Designing a minibinder for SixA

The target is the phosphohistidine phosphatase SixA from Colwelliaceae.

Target sequence: MQIFVMRHGQAEMVAPTDALRPLTENGVEEAKVIGQWLREKNQPFDCIFVSPYTRAQQTADALISQLSNVANRQTLKIITPEDNAKDVHDYLDAVCGAEQYQNILLVSHMPLVSYLVAELTSDHAMPIFQTASVAQIEYDMDKMLGELITLISPNDIKL

Starting binder: MLSEEEKEELLEIIEDYIEKTKGDPNLPRIFRSFKRMLKNGEFGDSDLDSFFDTYLVARRKGYVN

Here is the predicted structure of the unmutated complex.
């Protein structure tokens, strides 16, 4: 099973509330670059889970606009910046087991994305995510743990 | 690009946040990573964005102002 953990693209600093901060134009482009990279690898997704925050939703919009093999997208309320990685881990084990998902993506925020890598991997690495960076985890449902395969930023990709 | 003065100010803030967040299971480790990146010259604009989002979480949890 593959779990992709993605941080939203670059966001505006000024907004009525933090939850409403939109992507910058560069943030939209960052998400499209990642989407193009995943499309070139023919990466399928059974489900893309997206934080309710505006910048995550807009990241998913831009990302998915570049993809061709996405079965489902849903808003997940428990992947906001302050949420608990253990609660997310429990949710994913339940839902991915029941749905038999093989390829999922989470669009979330710092610091939670770093905590999720540590929570989901056997070495408990806790990397810092750049905007629109995506971590790929090869996850074993029976062991309820995985291995970090790569962490890619938009700047790592030459298009 | 941070000036030397800005870098020094940020290091002081990060040291303060490591101490103030020590009751949290994860936040001190994240702030120590920012400190290491800043000292090693590996701290760019995207890392400042990451630091700001992490700061907002630490503030909402009541650890920092």
């Amino acid at each position: 099973m593959q779990i992709f953990v993605m941080r939203h693209g670059q966001a505006e600093m000024v907004a009525p509330t933090d939850a409403l901060r939109p992507l910058t134009e560069n943030g939209v482009e960052e998400a499209k670059v990642i989407g193009q990279w995943l499309r070139e690898k023919n990466q399928p997704f059974d489900c893309i889970f997206v934080s309710p925050y505006t910048r995550a939703q807009q990241t998913a919009d831009a990302l998915i606009s570049q993809l061709s093999n996405v079965a489902n997208r849903q808003t997940l309320k428990i992947i906001t910046p302050e949420d608990n990685a253990k609660d997310v881990h429990d949710y994913l084990d339940a839902v991915c087991g029941a749905e038999q998902y093989q390829n999922i993506l989470l669009v979330s925020h710092m610091p939670l994305v770093s905590y999720l890598v540590a929570e989901l991997t056997s070495d408990h690495a806790m990397p810092i995510f750049q905007t629109a960076s995506v971590a790929q985890i090869e996850y074993d449902m029976d062991k309820m743990l995985g291995e970090l395969i790569t962490l890619i930023s938009p700047n790592d990709i030459k298009l | 690009m941070l000036s030397e003065e800005e870098k020094e100010e940020l290091l002081e803030i990060i040291e303060d946040y490591i101490e103030k967040t020590k009751g949290d299971p994860n936040l001190p480790r994240i702030f120590r990573s920012f400190k290491r990146m800043l000292k090693n010259g590996e701290f760019g604009d995207s890392d400042l964005d990451s630091f700001f989002d992490t700061y907002l979480v630490a503030r909402r949890k009541g650890y920092v102002n």

All structures and outcomes here are predicted by computation, not measured in experiments.

Q: How does changing the binder's arginine 29 to histidine, phenylalanine 52 to tryptophan and valine 57 to tyrosine look for binding?

A: Poor: predicted binding deteriorates sharply. On helix 2, His29 loses arginine's hydrogen bond to the target's His124 backbone. On helix 3, Trp52 gives up contact with the target's Arg21, while Tyr57 adds its Tyr115. The starting design remains the baseline.

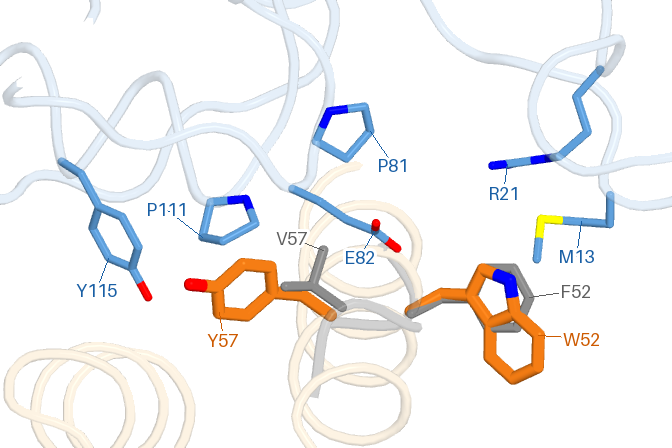
Valine 57 to tyrosine and phenylalanine 52 to tryptophan, with old side chains gray, new ones orange and target residues, including Met13, Arg21 and Tyr115, blue. Only one of the repeated predictions is pictured each time, with dashes for its possible hydrogen bonds; the discussion ignores those that don't recur across predictions.

Q: What do aspartate 53 to glutamate and leucine 56 to arginine do to the interaction?

A: They tighten it in the model. Both sit on helix 3. Glu53 keeps salt bridges to the target's Arg7 and Arg21, adds its Arg55 and His8, and no longer crowds its negative Asp18. Arg56 forms a salt bridge with that aspartate, which leucine only rested against. Better charge matching probably explains the gain, and both changes enter the baseline.

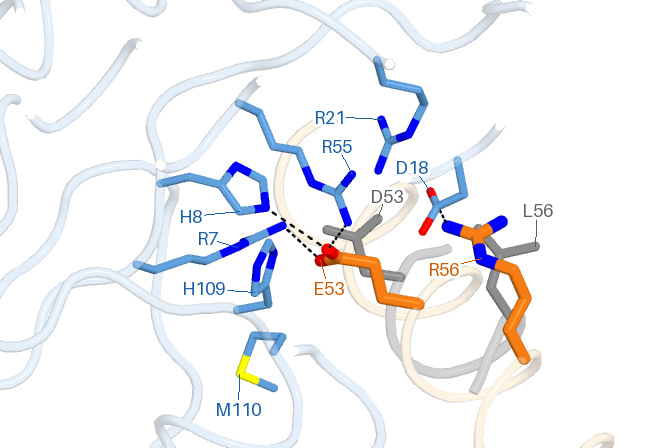
Aspartate 53 to glutamate and leucine 56 to arginine, with the target's Arg7, His8, Asp18, Arg21 and Arg55.

Q: Is phenylalanine 34 to tryptophan with arginine 56 to asparagine an improvement or a regression?

A: A large predicted regression. Trp34, on helix 2, adds the target's Met110 to its contact with Ile128. But short, neutral Asn56 loses the salt bridge to the target's Asp18, which may outweigh the extra packing.

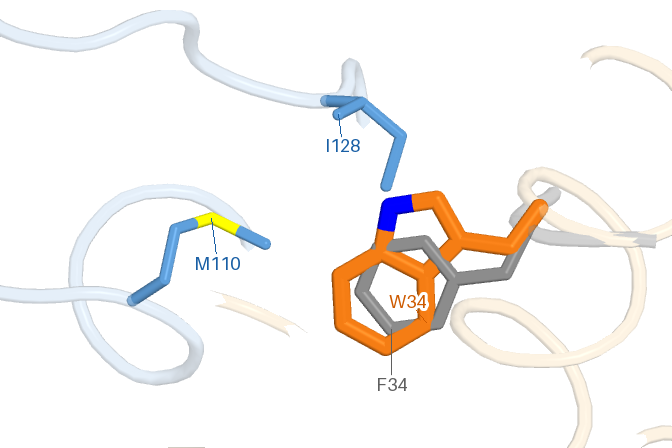
Phenylalanine 34 to tryptophan, beside the target's Met110 and Ile128.

Q: How do arginine 29 to methionine, methionine 37 to phenylalanine and glutamate 53 to aspartate look?

A: Poor, with much weaker binding expected. Met29 drops the hydrogen bond to the target's His124, and Phe37 leaves its Ile128. The shorter Asp53 misses the target's Arg55 and again sits near its Asp18. Any of these could contribute.

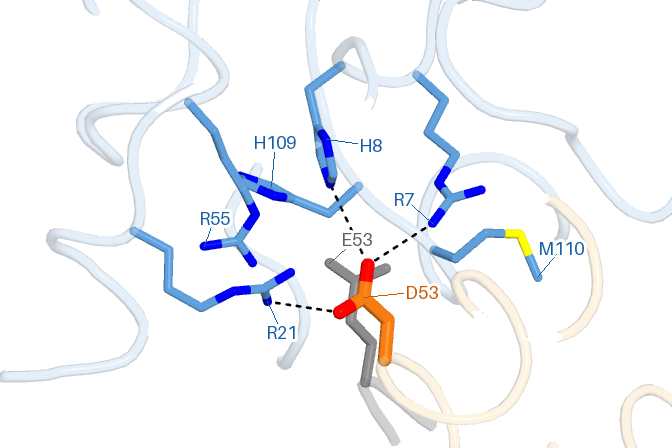
Glutamate 53 to aspartate, among the target's Arg7, His8, Arg21 and Arg55.

Q: What does leucine 27 to alanine do to the interaction?

A: It loosens the modelled interaction. Either side chain only grazes the target's Tyr115 from helix 2, so the local contacts do not explain why. Farther away, the binder's Ser46 loses a hydrogen bond to the target's Arg7, and Phe52 leaves the target's Met13.

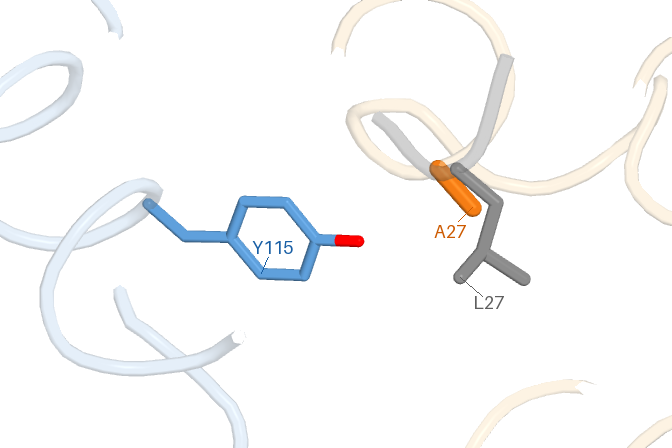
Leucine 27 to alanine, near the target's Tyr115.

Q: Does leucine 27 to asparagine with aspartate 49 to proline improve on the baseline?

A: No, it is a steep regression in predicted binding. Asn27 gains a hydrogen bond to the target's Tyr115, but Pro49 forfeits salt bridges to its Arg7 and Arg21. The binder's Ser46 also lets go of that Arg7. Proline lacks both charge and a backbone NH, so it may disturb helix 3 as well.

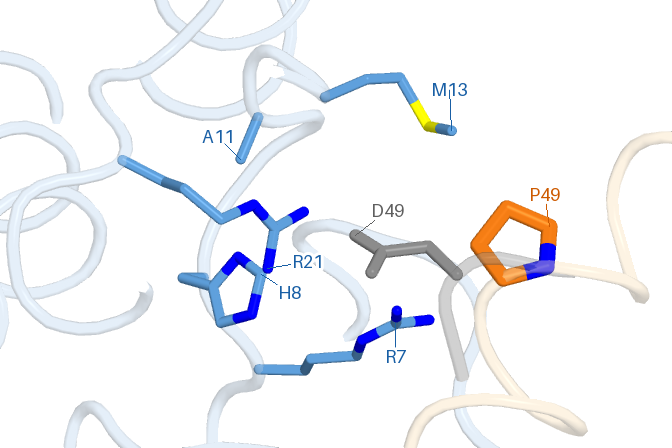
Aspartate 49 to proline, with the target's Arg7, Met13 and Arg21.

Q: How do arginine 29 to tryptophan and serine 33 to phenylalanine look for binding?

A: Very poor: the prediction cannot place the binder reliably. In the baseline, Arg29 contacts the target's His124 and Met126, and little Ser33 lies against its Ile128. These bulky rings may not fit along that loop.

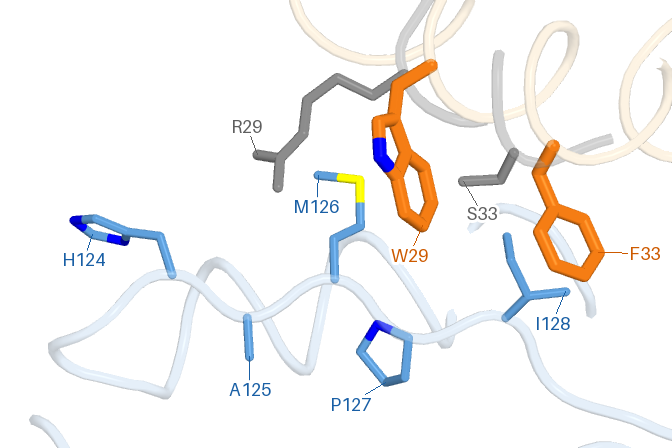
Arginine 29 to tryptophan and serine 33 to phenylalanine, along the target's His124, Met126 and Ile128.

Q: What do arginine 56 to lysine and valine 57 to tryptophan do to the interaction?

A: They are predicted to loosen it greatly, leaving the binder's placement uncertain. Lysine preserves the charge facing the target's Asp18, so one suspect is tryptophan's bulk, where valine nestled against the target's Glu82 and Pro111.

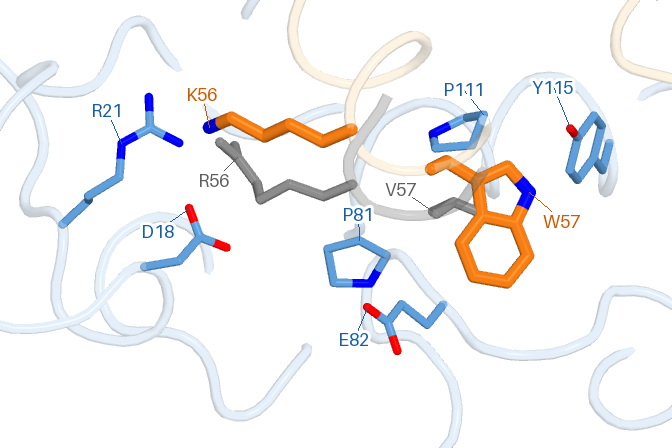
Valine 57 to tryptophan and arginine 56 to lysine, near the target's Asp18, Glu82 and Pro111.

Q: Are phenylalanine 34 to serine, phenylalanine 52 to alanine and glutamate 53 to valine a step forward or back?

A: A long step back in the model, with no trustworthy complex. The changes remove the rings that cover the target's Ile128 and Met13, along with the acid that engages its arginines, plausibly costing both packing and attraction.

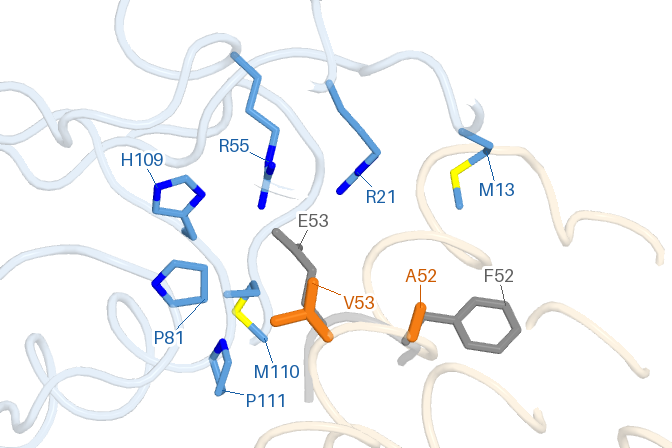
Glutamate 53 to valine and phenylalanine 52 to alanine, near the target's Met13, Arg21 and Arg55.

Q: How does serine 46 to aspartate look?

A: Poor; computed binding deteriorates. From helix 3, Ser46 makes hydrogen bonds to the target's Arg7, Gln130 and Thr131 backbone. Asp46 loses them and brings a negative charge near the target's Glu30. This spot appears to prefer a small, neutral hydroxyl.

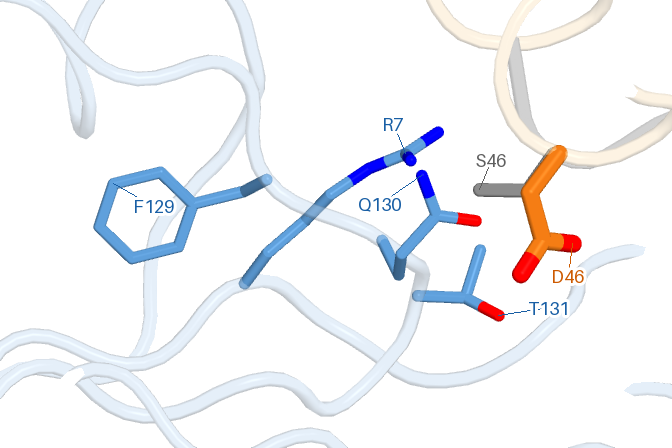
Serine 46 to aspartate, beside the target's Arg7, Gln130 and Thr131.

Q: What do arginine 56 to valine and arginine 60 to isoleucine do to the interaction?

A: They loosen it, by prediction. The helix 3 arginines form salt bridges with the target's Asp18 and Glu82, respectively, while neither replacement keeps a lasting contact. These acids seem to call for long, positive partners.

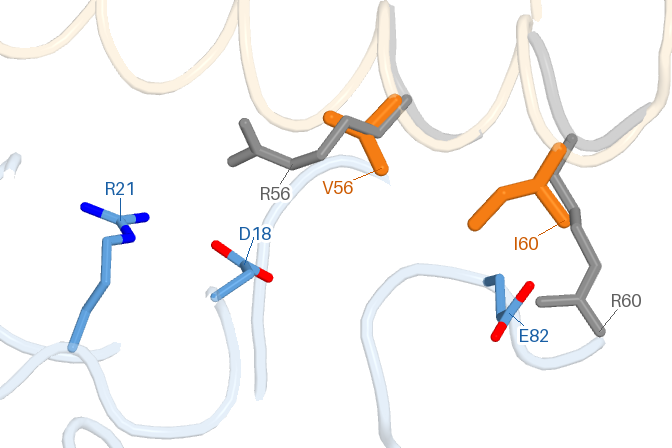
Arginine 56 to valine and arginine 60 to isoleucine, with the target's Asp18, Arg21 and Glu82.

Q: Do aspartate 49 to alanine, phenylalanine 52 to tyrosine and glutamate 53 to phenylalanine make an improvement or a regression?

A: A major predicted regression, without a dependable binding position. Tyrosine keeps a ring where the binder meets the target's Met13, but the acids paired with its Arg7 and Arg21 are gone, the likelier problem.

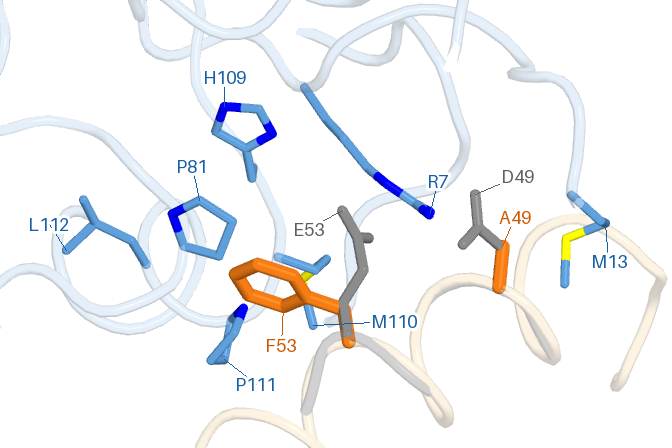
Glutamate 53 to phenylalanine and aspartate 49 to alanine, overlaid on the baseline's pose near the target's Arg7, Met13 and Met110.

Q: How do isoleucine 30 to leucine, serine 50 to glutamate and glutamate 53 to serine look?

A: Poor: predicted binding falls steeply and the placement becomes unreliable. Ser53 cannot make glutamate's salt bridges, and Glu50 puts a charge where serine touched the target's nonpolar Met110. Leucine also reshapes the helix 2 side chain that sits among the target's Met110, Tyr115, Met126 and Ile128.

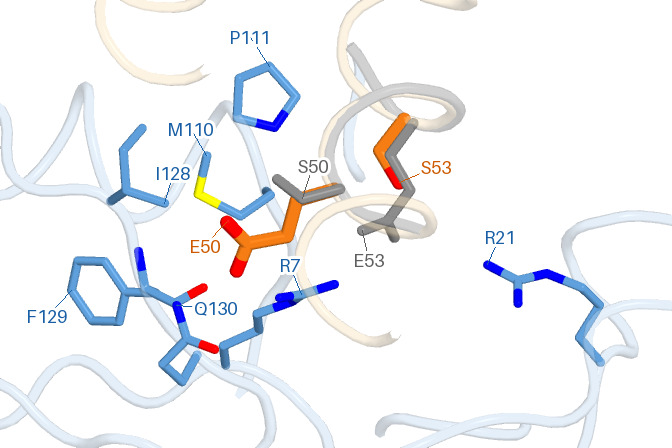
Glutamate 53 to serine and serine 50 to glutamate, overlaid on the baseline's pose near the target's Arg7, Arg21 and Met110.

Q: What does aspartate 49 to glutamate do to the interaction?

A: It is expected to tighten it. Glu49 keeps the target's Arg21 and Met13 but gives up the salt bridge to its Arg7, while the binder's Ser46 gains packing on the target's Gln130. The contacts do not clearly explain the gain, though a longer acid may sit more comfortably. Glu49 joins the baseline.

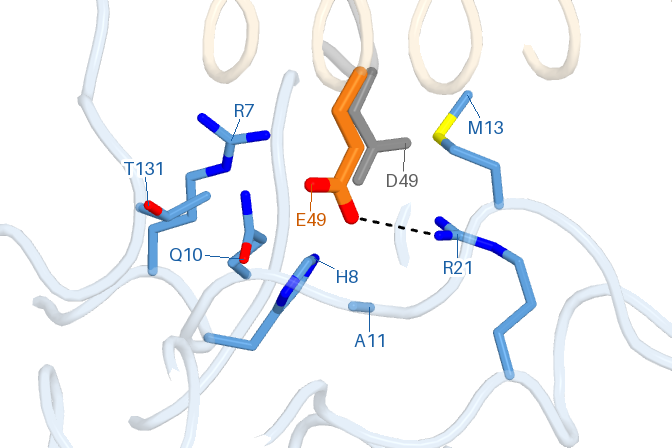
Aspartate 49 to glutamate, with the target's Arg7, Ala11, Met13 and Arg21.

Q: Do serine 50 to tyrosine, phenylalanine 52 to leucine and glutamate 53 to tryptophan improve on the baseline?

A: No, the model shows a severe regression and no convincing complex. Large rings replace a small residue against the target's Met110 and the acid among its arginines, while leucine trims the side chain facing its Met13. Crowding and lost charge are both plausible causes.

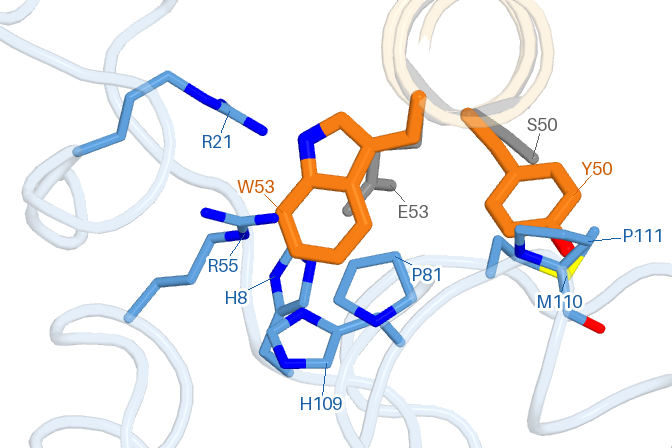
Glutamate 53 to tryptophan and serine 50 to tyrosine, overlaid on the baseline's pose near the target's Arg21, Arg55 and Met110.

Q: How do methionine 1 to serine, serine 50 to alanine and arginine 60 to lysine look?

A: Promising: predicted binding improves. Position 1 stays clear of the target, Ala50 still touches its Met110, and Lys60 keeps the salt bridge to its Glu82. Alanine may suit the helix and its nonpolar neighbor, but the similar contacts single out no change. All three are kept.

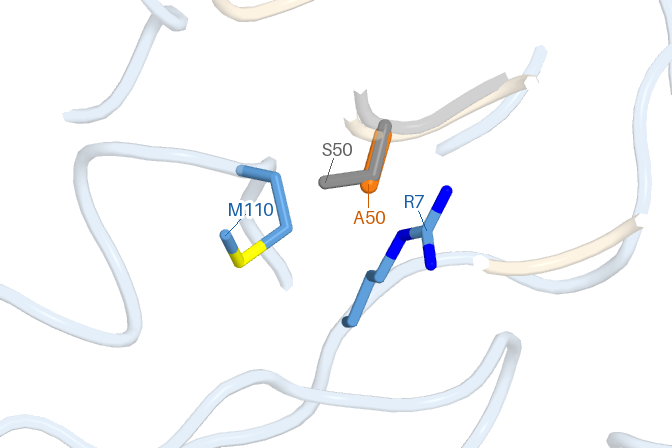
Serine 50 to alanine, beside the target's Arg7 and Met110.

That variant is the best overall, with a confidently modelled interface and much better predicted binding than the start.

Final binder: SLSEEEKEELLEIIEDYIEKTKGDPNLPRIFRSFKRMLKNGEFGDSDLEAFFETYRVARKKGYVN

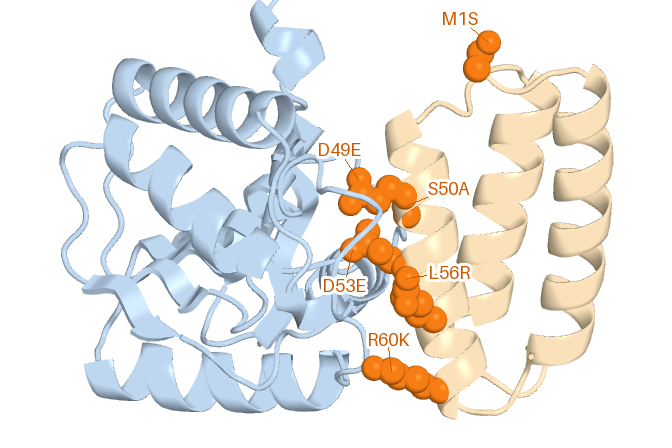
The final complex, with the target pale blue, the binder pale orange and side chains that differ from the start as orange spheres.

The predictions favor matched charges along binder helix 3: Glu49 for the target's Arg21, Glu53 for its Arg7, Arg55 and His8, and long, positive side chains at 56 and 60 for its Asp18 and Glu82. The binder's Ser46 supplies neutral hydrogen bonds, position 50 stays small, and Phe52 and Val57 pack against the target's Met13 and Pro111.

On helix 2, the favored design keeps Ile30, Ser33, Phe34 and Met37 against the target's nonpolar patch around Ile128, and Arg29 bonded to its His124 backbone. The predictions discourage removing the binder's paired charges, shortening Leu27, or placing an acid at 46. Proline at 49 and large rings at 29, 33, 50, 53 or 57 also look risky, though each was tried only alongside other changes.